A methionine on one of the target's helices looks across a patch of hydrophobic strand residues edged with polar side chains. This site belongs to a nuclear transport factor 2 family protein from Pseudomonadota, and the binder was an 81-residue helical minibinder. Every structure and binding effect described here was computed, and none was measured.

Target sequence: MSVEQNTAAEVKRTIERLIQAATTFDLDALEQIYHDDLKVFMIDNQGQTLVADKTVINAMFQSKRDNKEPALNTWADIHNIDASQDKAHVLISRKAKFLALEQLYILSIDLIKTGENWQVLREVISPRPHLEQAA

Starting binder: SKEIESLLKLVEKMMKKYPGVKDERLEELRELLKEAKIYADTSIEKLYEIYDKFKNFKDDKNPAVRRVAQLFLFRFYQIFN

Predicted complex (target, then binder):
Amino acid sequence: MSVEQNTAAEVKRTIERLIQAATTFDLDALEQIYHDDLKVFMIDNQGQTLVADKTVINAMFQSKRDNKEPALNTWADIHNIDASQDKAHVLISRKAKFLALEQLYILSIDLIKTGENWQVLREVISPRPHLEQAA
Amino acid sequence: SKEIESLLKLVEKMMKKYPGVKDERLEELRELLKEAKIYADTSIEKLYEIYDKFKNFKDDKNPAVRRVAQLFLFRFYQIFN
């Protein structure tokens, strides 16, 4: 088994742990997976970026847990994992449910290996294009 | 709505994490939040106007101003999009 196969498998397991923690609001797991310098960018419908750091992201997850919100959708489709010894990038699609509509998002996730653990350093979240016709 | 009430309480909690900060821009955000409470159940158009005003604060050098704005914007967008 090659080093590259092991590294990509580690990154994939980290992403799977992230999805489980984020959808169930597991604050202890999220604290370990998110790098302290985390930035999350969300592209709005006018093409501008909304930004949140780890403090803001933690406040949002804490609120969901305190309000006992139901678990989020766990659906994921990993499109690509590009991993080196200490840096990785993951391209992944996720689903979110807003009111009457299920929405698809594509996420570009940057990770860095800190010691033996992979941490998420940056996410860029964009809604996927309208699905009336497949390309 | 319950989603908007939850958002406003969350932003108030974030503001309370900075109790000694005297900043004109943070006071402006407090006034915008009061305005959002007035329109929470009555005018989505007014809530979007307030949302657009919060955008002016998302990159502020003062972390109290910046994080309050980021939290409002990020959560508001999730609720309505």

The binder's fourth helix supplied most of the starting contacts, with Phe74 lying against target Met60 and the neighbouring strands. Each round edited the running best, initially this starting design.

Round 1 assessed Met14Pro, and the binder was predicted to fall far short of the running best. Met14, in the first helix, had only grazed target Thr55, Val56 and Ala59, yet the variant could not be placed reliably. Proline lacks a backbone amide hydrogen, so it probably disturbed the helix.

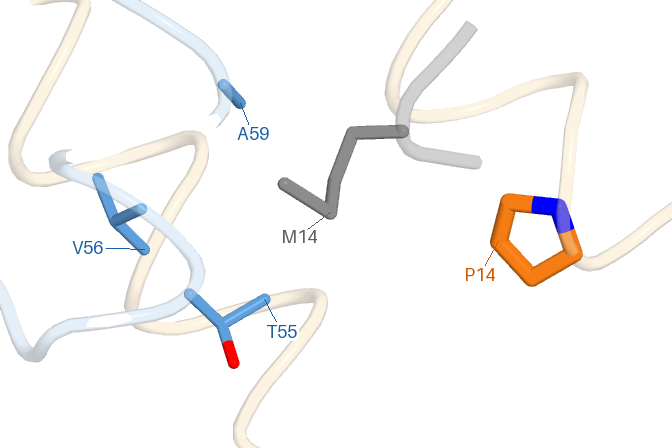
Met14Pro laid onto the earlier pose near target Thr55, Val56 and Ala59, with the old side chain gray, the new one orange and target residues blue. These views use one predicted model apiece and draw its polar contacts as dashes; the discussion ignores those that don't recur across predictions.

After Lys55Ser, Phe74Leu and Gln78Met in round 2, the binder showed a large loss in predicted affinity. Lys55, in the third helix, had formed a salt bridge with target Asp44, Phe74 had covered the hydrophobic patch, and Gln78 had rested on target Phe98. No dependable pose emerged, and the lost charge and lost ring were both plausible causes.

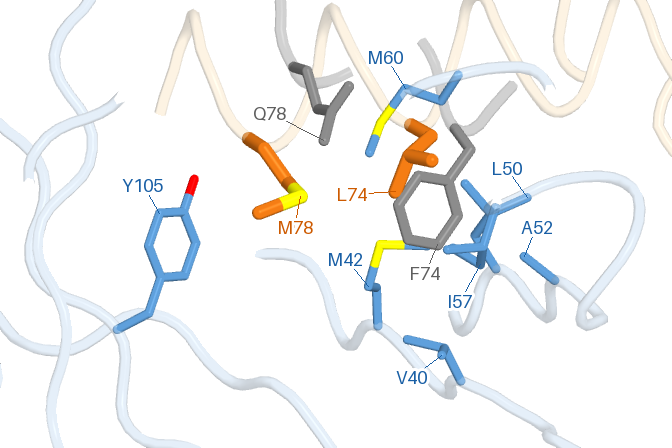
Phe74Leu and Gln78Met with target Val40, Met42, Leu50 and Met60.

The thing to know about round 3's Leu71Ile was that it greatly weakened the modelled interaction. Leu71 had nestled against target Val56 and Met60, whereas the variant's placement was uncertain. Isoleucine is equally large but branches nearer the backbone, which may have suited both helix and contact less well.

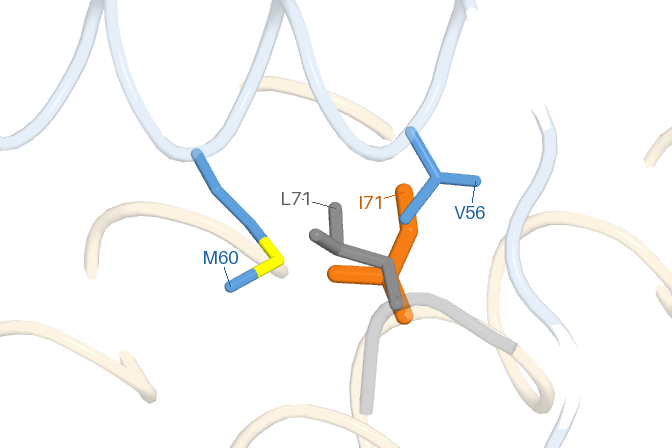
Leu71Ile with target Val56 and Met60.

Round 4 tested Asp59Ile, and the binder was predicted to underperform the running best badly. Asp59, in a loop, had merely brushed target Val51. So faint a contact did not explain why no trustworthy pose was found.

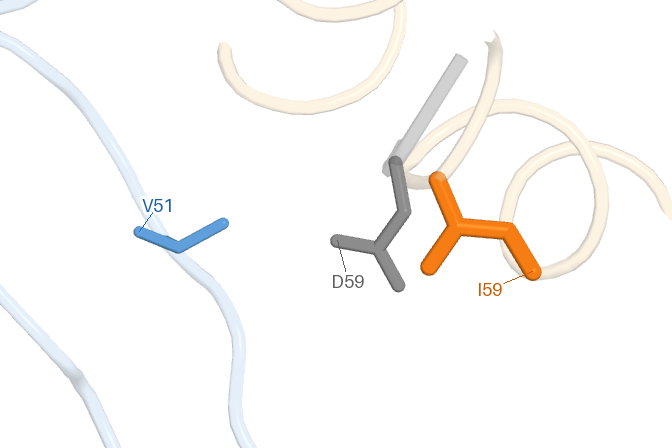
Asp59Ile laid onto the earlier pose beside target Val51.

With Leu10Tyr, Tyr77Asp and Gln78Tyr in round 5, expected affinity dropped steeply, and the binding mode became unclear. Binder Leu10 had touched target Ala59 and Ser63, Tyr77 had lain over target Met42, Asp44 and Leu50, and Gln78 had met target Phe98. An aspartate near target Asp44 might be repelled, although the added rings could also have contributed.

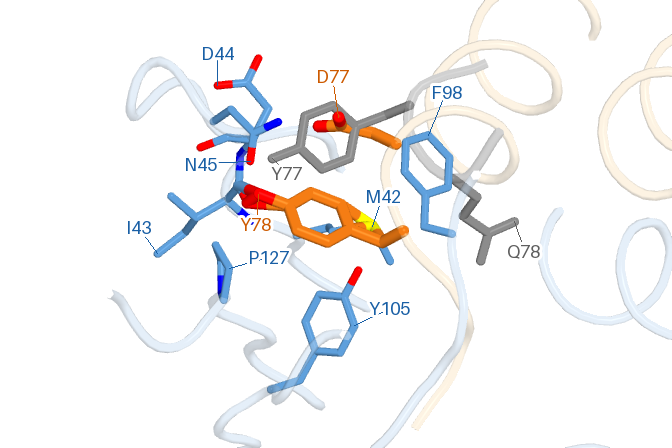
Tyr77Asp and Gln78Tyr with target Met42, Asp44, Phe98 and Tyr105.

In round 6, Ser6Lys, Arg67His and Leu73Ala sharply weakened the predicted interaction, leaving no credible pose. Ser6 had hydrogen-bonded to target Asn67, Arg67 had paired with target Asp53, and Leu73 had skimmed target Leu50. Histidine, shorter and mostly neutral, would struggle to replace that salt bridge, but it was not tested alone.

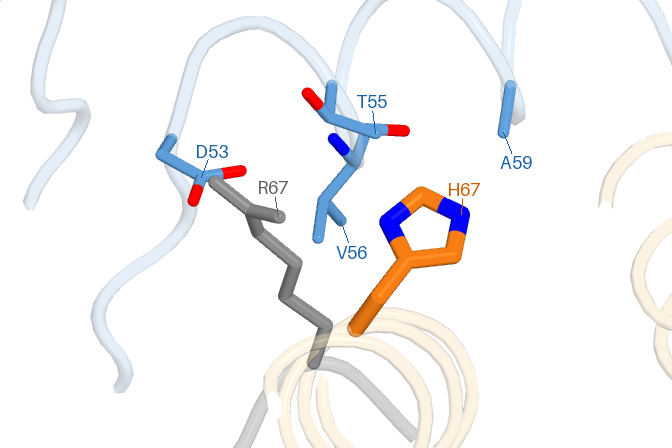
Arg67His with target Asp53, Thr55, Val56 and Ala59.

Round 7 assessed Gln70Trp, and the binder trailed the running best by a wide computed margin. Gln70 had fitted against target Val51 and Val56. The variant had no well-defined placement, suggesting too little room for an indole ring.

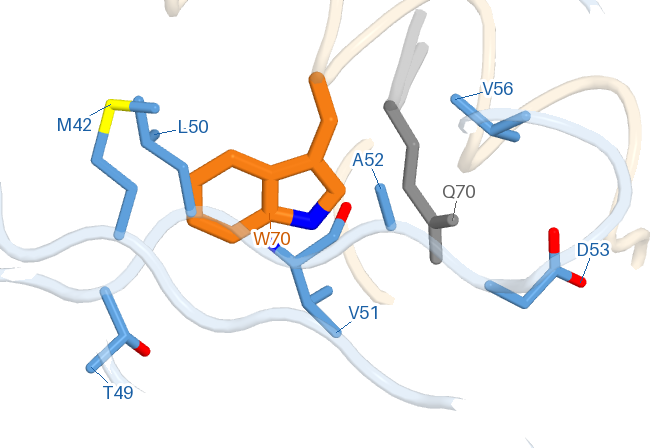
Gln70Trp laid onto the earlier pose near target Val51, Ala52, Asp53 and Val56.

After Leu71Val, Tyr77Asn and Gln78Phe in round 8, predicted affinity was much lower. Val71 kept target Val56 but lost Met60. Asn77 gave up target Met42 and Leu50 while its backbone bonded to Tyr105, and Phe78 traded target Phe98 for Met42, Tyr105 and Ile125. The binder had shifted, and its new contacts apparently did not repay the old ones.

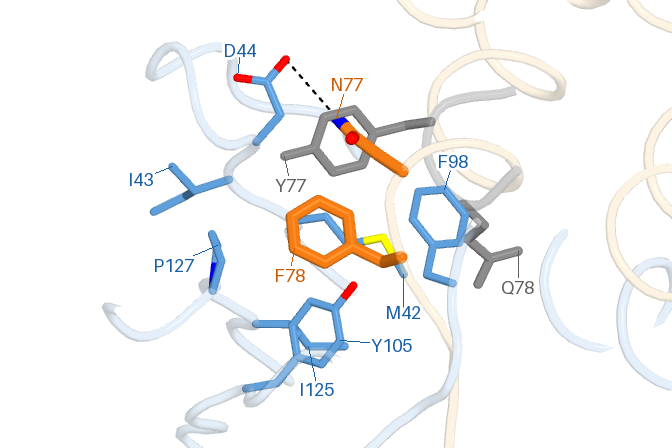
Tyr77Asn and Gln78Phe with target Met42, Asp44, Phe98 and Tyr105.

The thing to know about round 9's Pro63Lys was that it strengthened the modelled interaction, making this the running best. Neither residue, early in the fourth helix, touched the target consistently. Elsewhere, binder Tyr51 gained a hydrogen bond to target Asp44, Lys55 settled against target Gln48, and Lys58 bonded to the backbone of target Thr49. Removing proline may have let the helices seat differently.

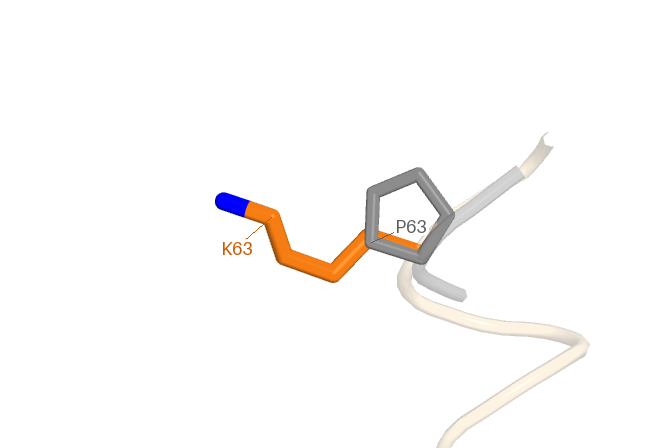
Pro63Lys, with no target residue close enough to be drawn.

Round 10 tested Lys58Gln, Asp59Glu and Tyr77His, and the binder was predicted to outperform the running best, so all three were carried forward. Gln58 kept the backbone bond to target Thr49, added one to Val51, and leaned on Leu50 and Val51. An amide can both donate and accept hydrogen bonds, which suits a strand edge. Glu59 just reached target Val51, while His77 preserved tyrosine's packing but lost its hydrogen bond to target Asn45. Binder Gln70 also gained a bond to the backbone of target Asp53. No edit could be credited separately.

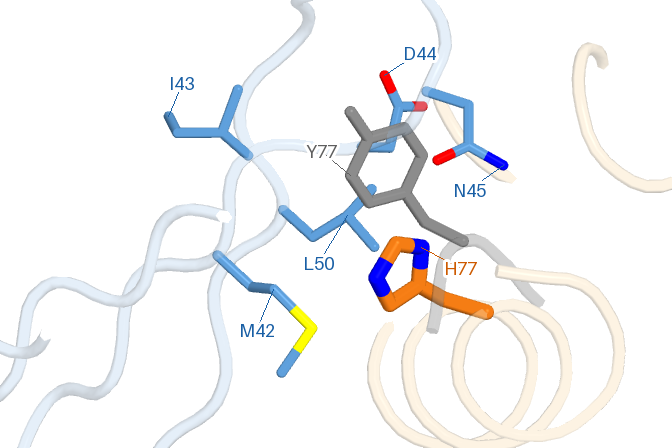
Tyr77His with target Met42, Asp44, Asn45 and Leu50.

Following Lys55Gly, Arg67Phe and Ile79Val in round 11, the binder showed a heavy loss in expected affinity against this new running best. Gly55 surrendered the salt bridge to target Asp44 and hydrogen bonds to Gln46 and Gln48. Phe67 still lay on target Thr55 and Val56 but could not pair with Asp53. Position 79 remained peripheral, so the missing charge pairs seemed the likelier cause.

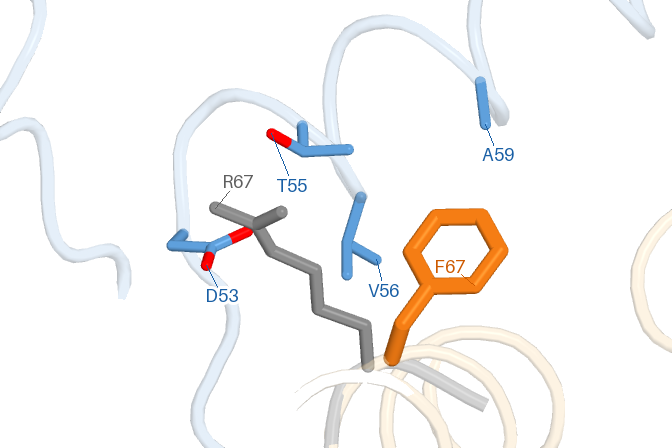
Arg67Phe with target Asp53, Thr55, Val56 and Ala59.

In round 12, Asp52Asn, Lys55Asn and Gln78Ile left the predicted interaction far weaker. Binder position 52 made only glancing contact before and after. Asn55 retained a hydrogen bond to target Gln48 but lost Asp44, Gln46 and Leu50, and Ile78 exchanged target Met60 and Phe98 for Met42. Polarity without lysine's reach and charge may have been insufficient.

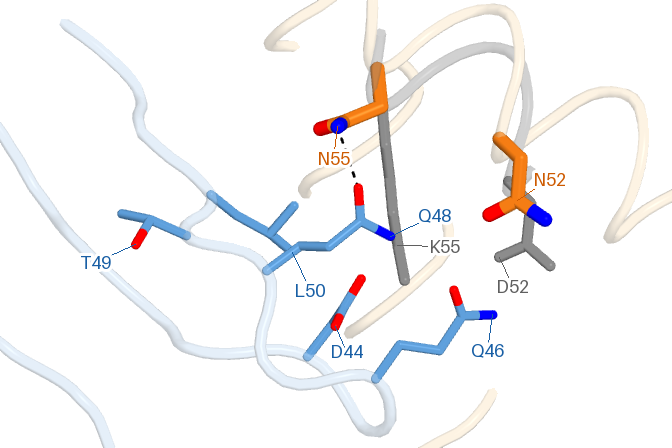
Lys55Asn and Asp52Asn with target Asp44, Gln46, Gln48 and Leu50.

Round 13 assessed Leu10Tyr, Gln70Met and Leu71Met, and the binder was computed to lag far behind the running best. Tyr10 lost target Ser63, Met70 lacked the bond to the target Asp53 backbone, and Met71 left target Val56 and Met60 for Ala59. The pose moved and binder Gln58 lost its backbone partners, so the damage probably extended beyond the edited positions.

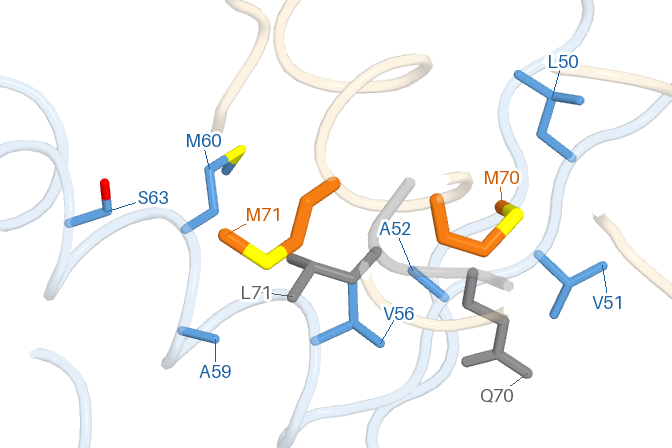
Gln70Met and Leu71Met with target Leu50, Val51, Val56, Ala59 and Met60.

After Lys55Leu in round 14, predicted affinity fell a long way. Leucine merely rested against target Gln48, without lysine's salt bridge to Asp44 or hydrogen bonds to Gln46 and Gln48. Binder Asn81 also lost its bond to target Tyr105. This lone edit supported what the combined ones had suggested, that this polar corner favored a long, positive side chain.

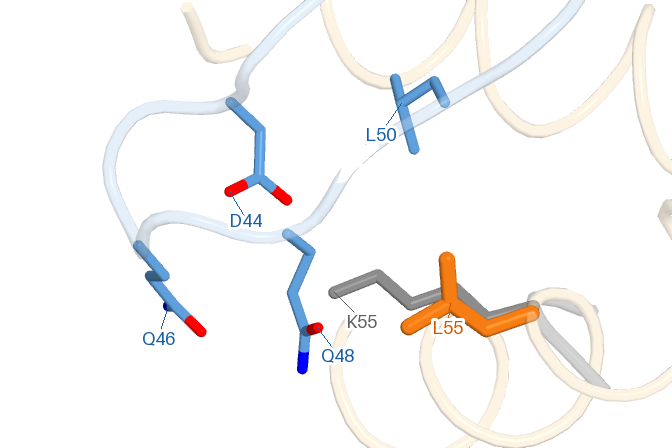
Lys55Leu with target Asp44, Gln46, Gln48 and Leu50.

The thing to know about round 15's Phe74Tyr was that it severely weakened the modelled interaction. The ring kept target Met42, Ala52, Ile57 and Met60 but lost Val40, Leu50 and Val51. Binder Gln78 and Asn81 also lost contacts with target Phe98 and Tyr105, respectively. A hydroxyl is costly to bury without a partner and may have displaced the ring.

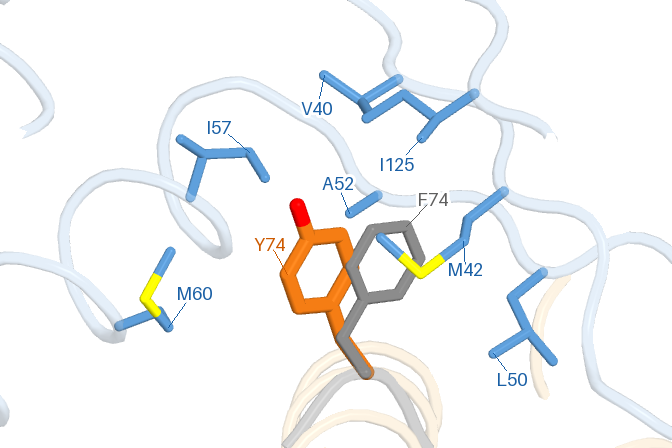
Phe74Tyr with target Val40, Met42, Leu50, Ala52, Ile57 and Met60.

Round 16 tested Gln78Phe, and the binder was predicted to underperform the running best. Phe78 kept target Met60 and Phe98 and added Met42, while binder Asn81 lost its hydrogen bond to target Tyr105. Extra hydrophobic contact brought no benefit, perhaps because the ring nudged the end of the helix.

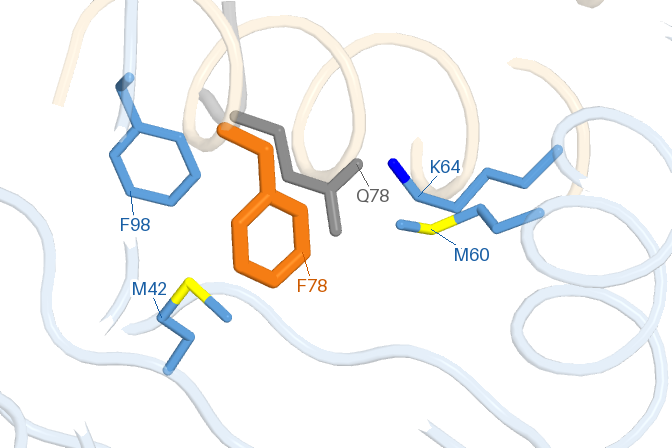
Gln78Phe with target Met42, Met60, Lys64 and Phe98.

The best design overall came from round 10 and carried Lys58Gln, Asp59Glu, Pro63Lys and Tyr77His. It was predicted to bind far better than the start, with a confidently modelled interface.

Final binder: SKEIESLLKLVEKMMKKYPGVKDERLEELRELLKEAKIYADTSIEKLYEIYDKFKNFQEDKNKAVRRVAQLFLFRFHQIFN

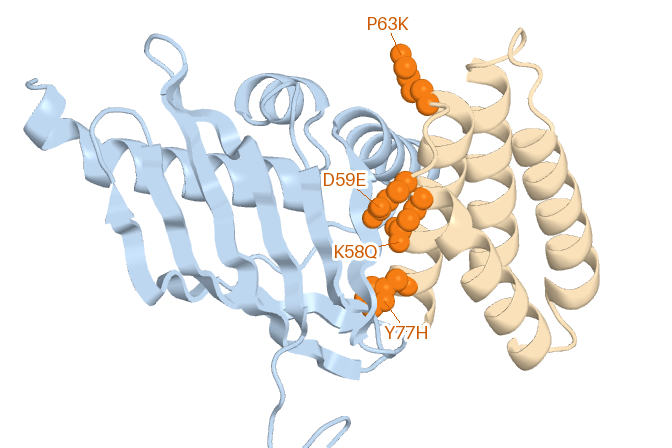
The whole final complex, with the target pale blue, the binder pale orange and the side chains that differ from the start as orange spheres.

For this target, the predictions favored a closely fitted hydrophobic centre: phenylalanine at binder position 74 among target Val40, Met42, Leu50 and Met60, and leucine at 71 against target Val56 and Met60. Around it they favored long positive side chains, Lys55 for target Asp44 and, on less direct evidence, Arg67 for target Asp53. Glutamines at binder positions 58 and 70 bonded to the target's strand backbone, histidine at 77 covered target Met42 and Leu50, and glutamine at 78 met target Phe98. Away from the interface, lysine was preferred to proline at binder position 63.

The predictions argued against proline at binder position 14, isoleucine at 59 or 71, a hydroxyl on the ring at 74, bulky aromatics at 70 or 78, and any loss of the positive charge at 55.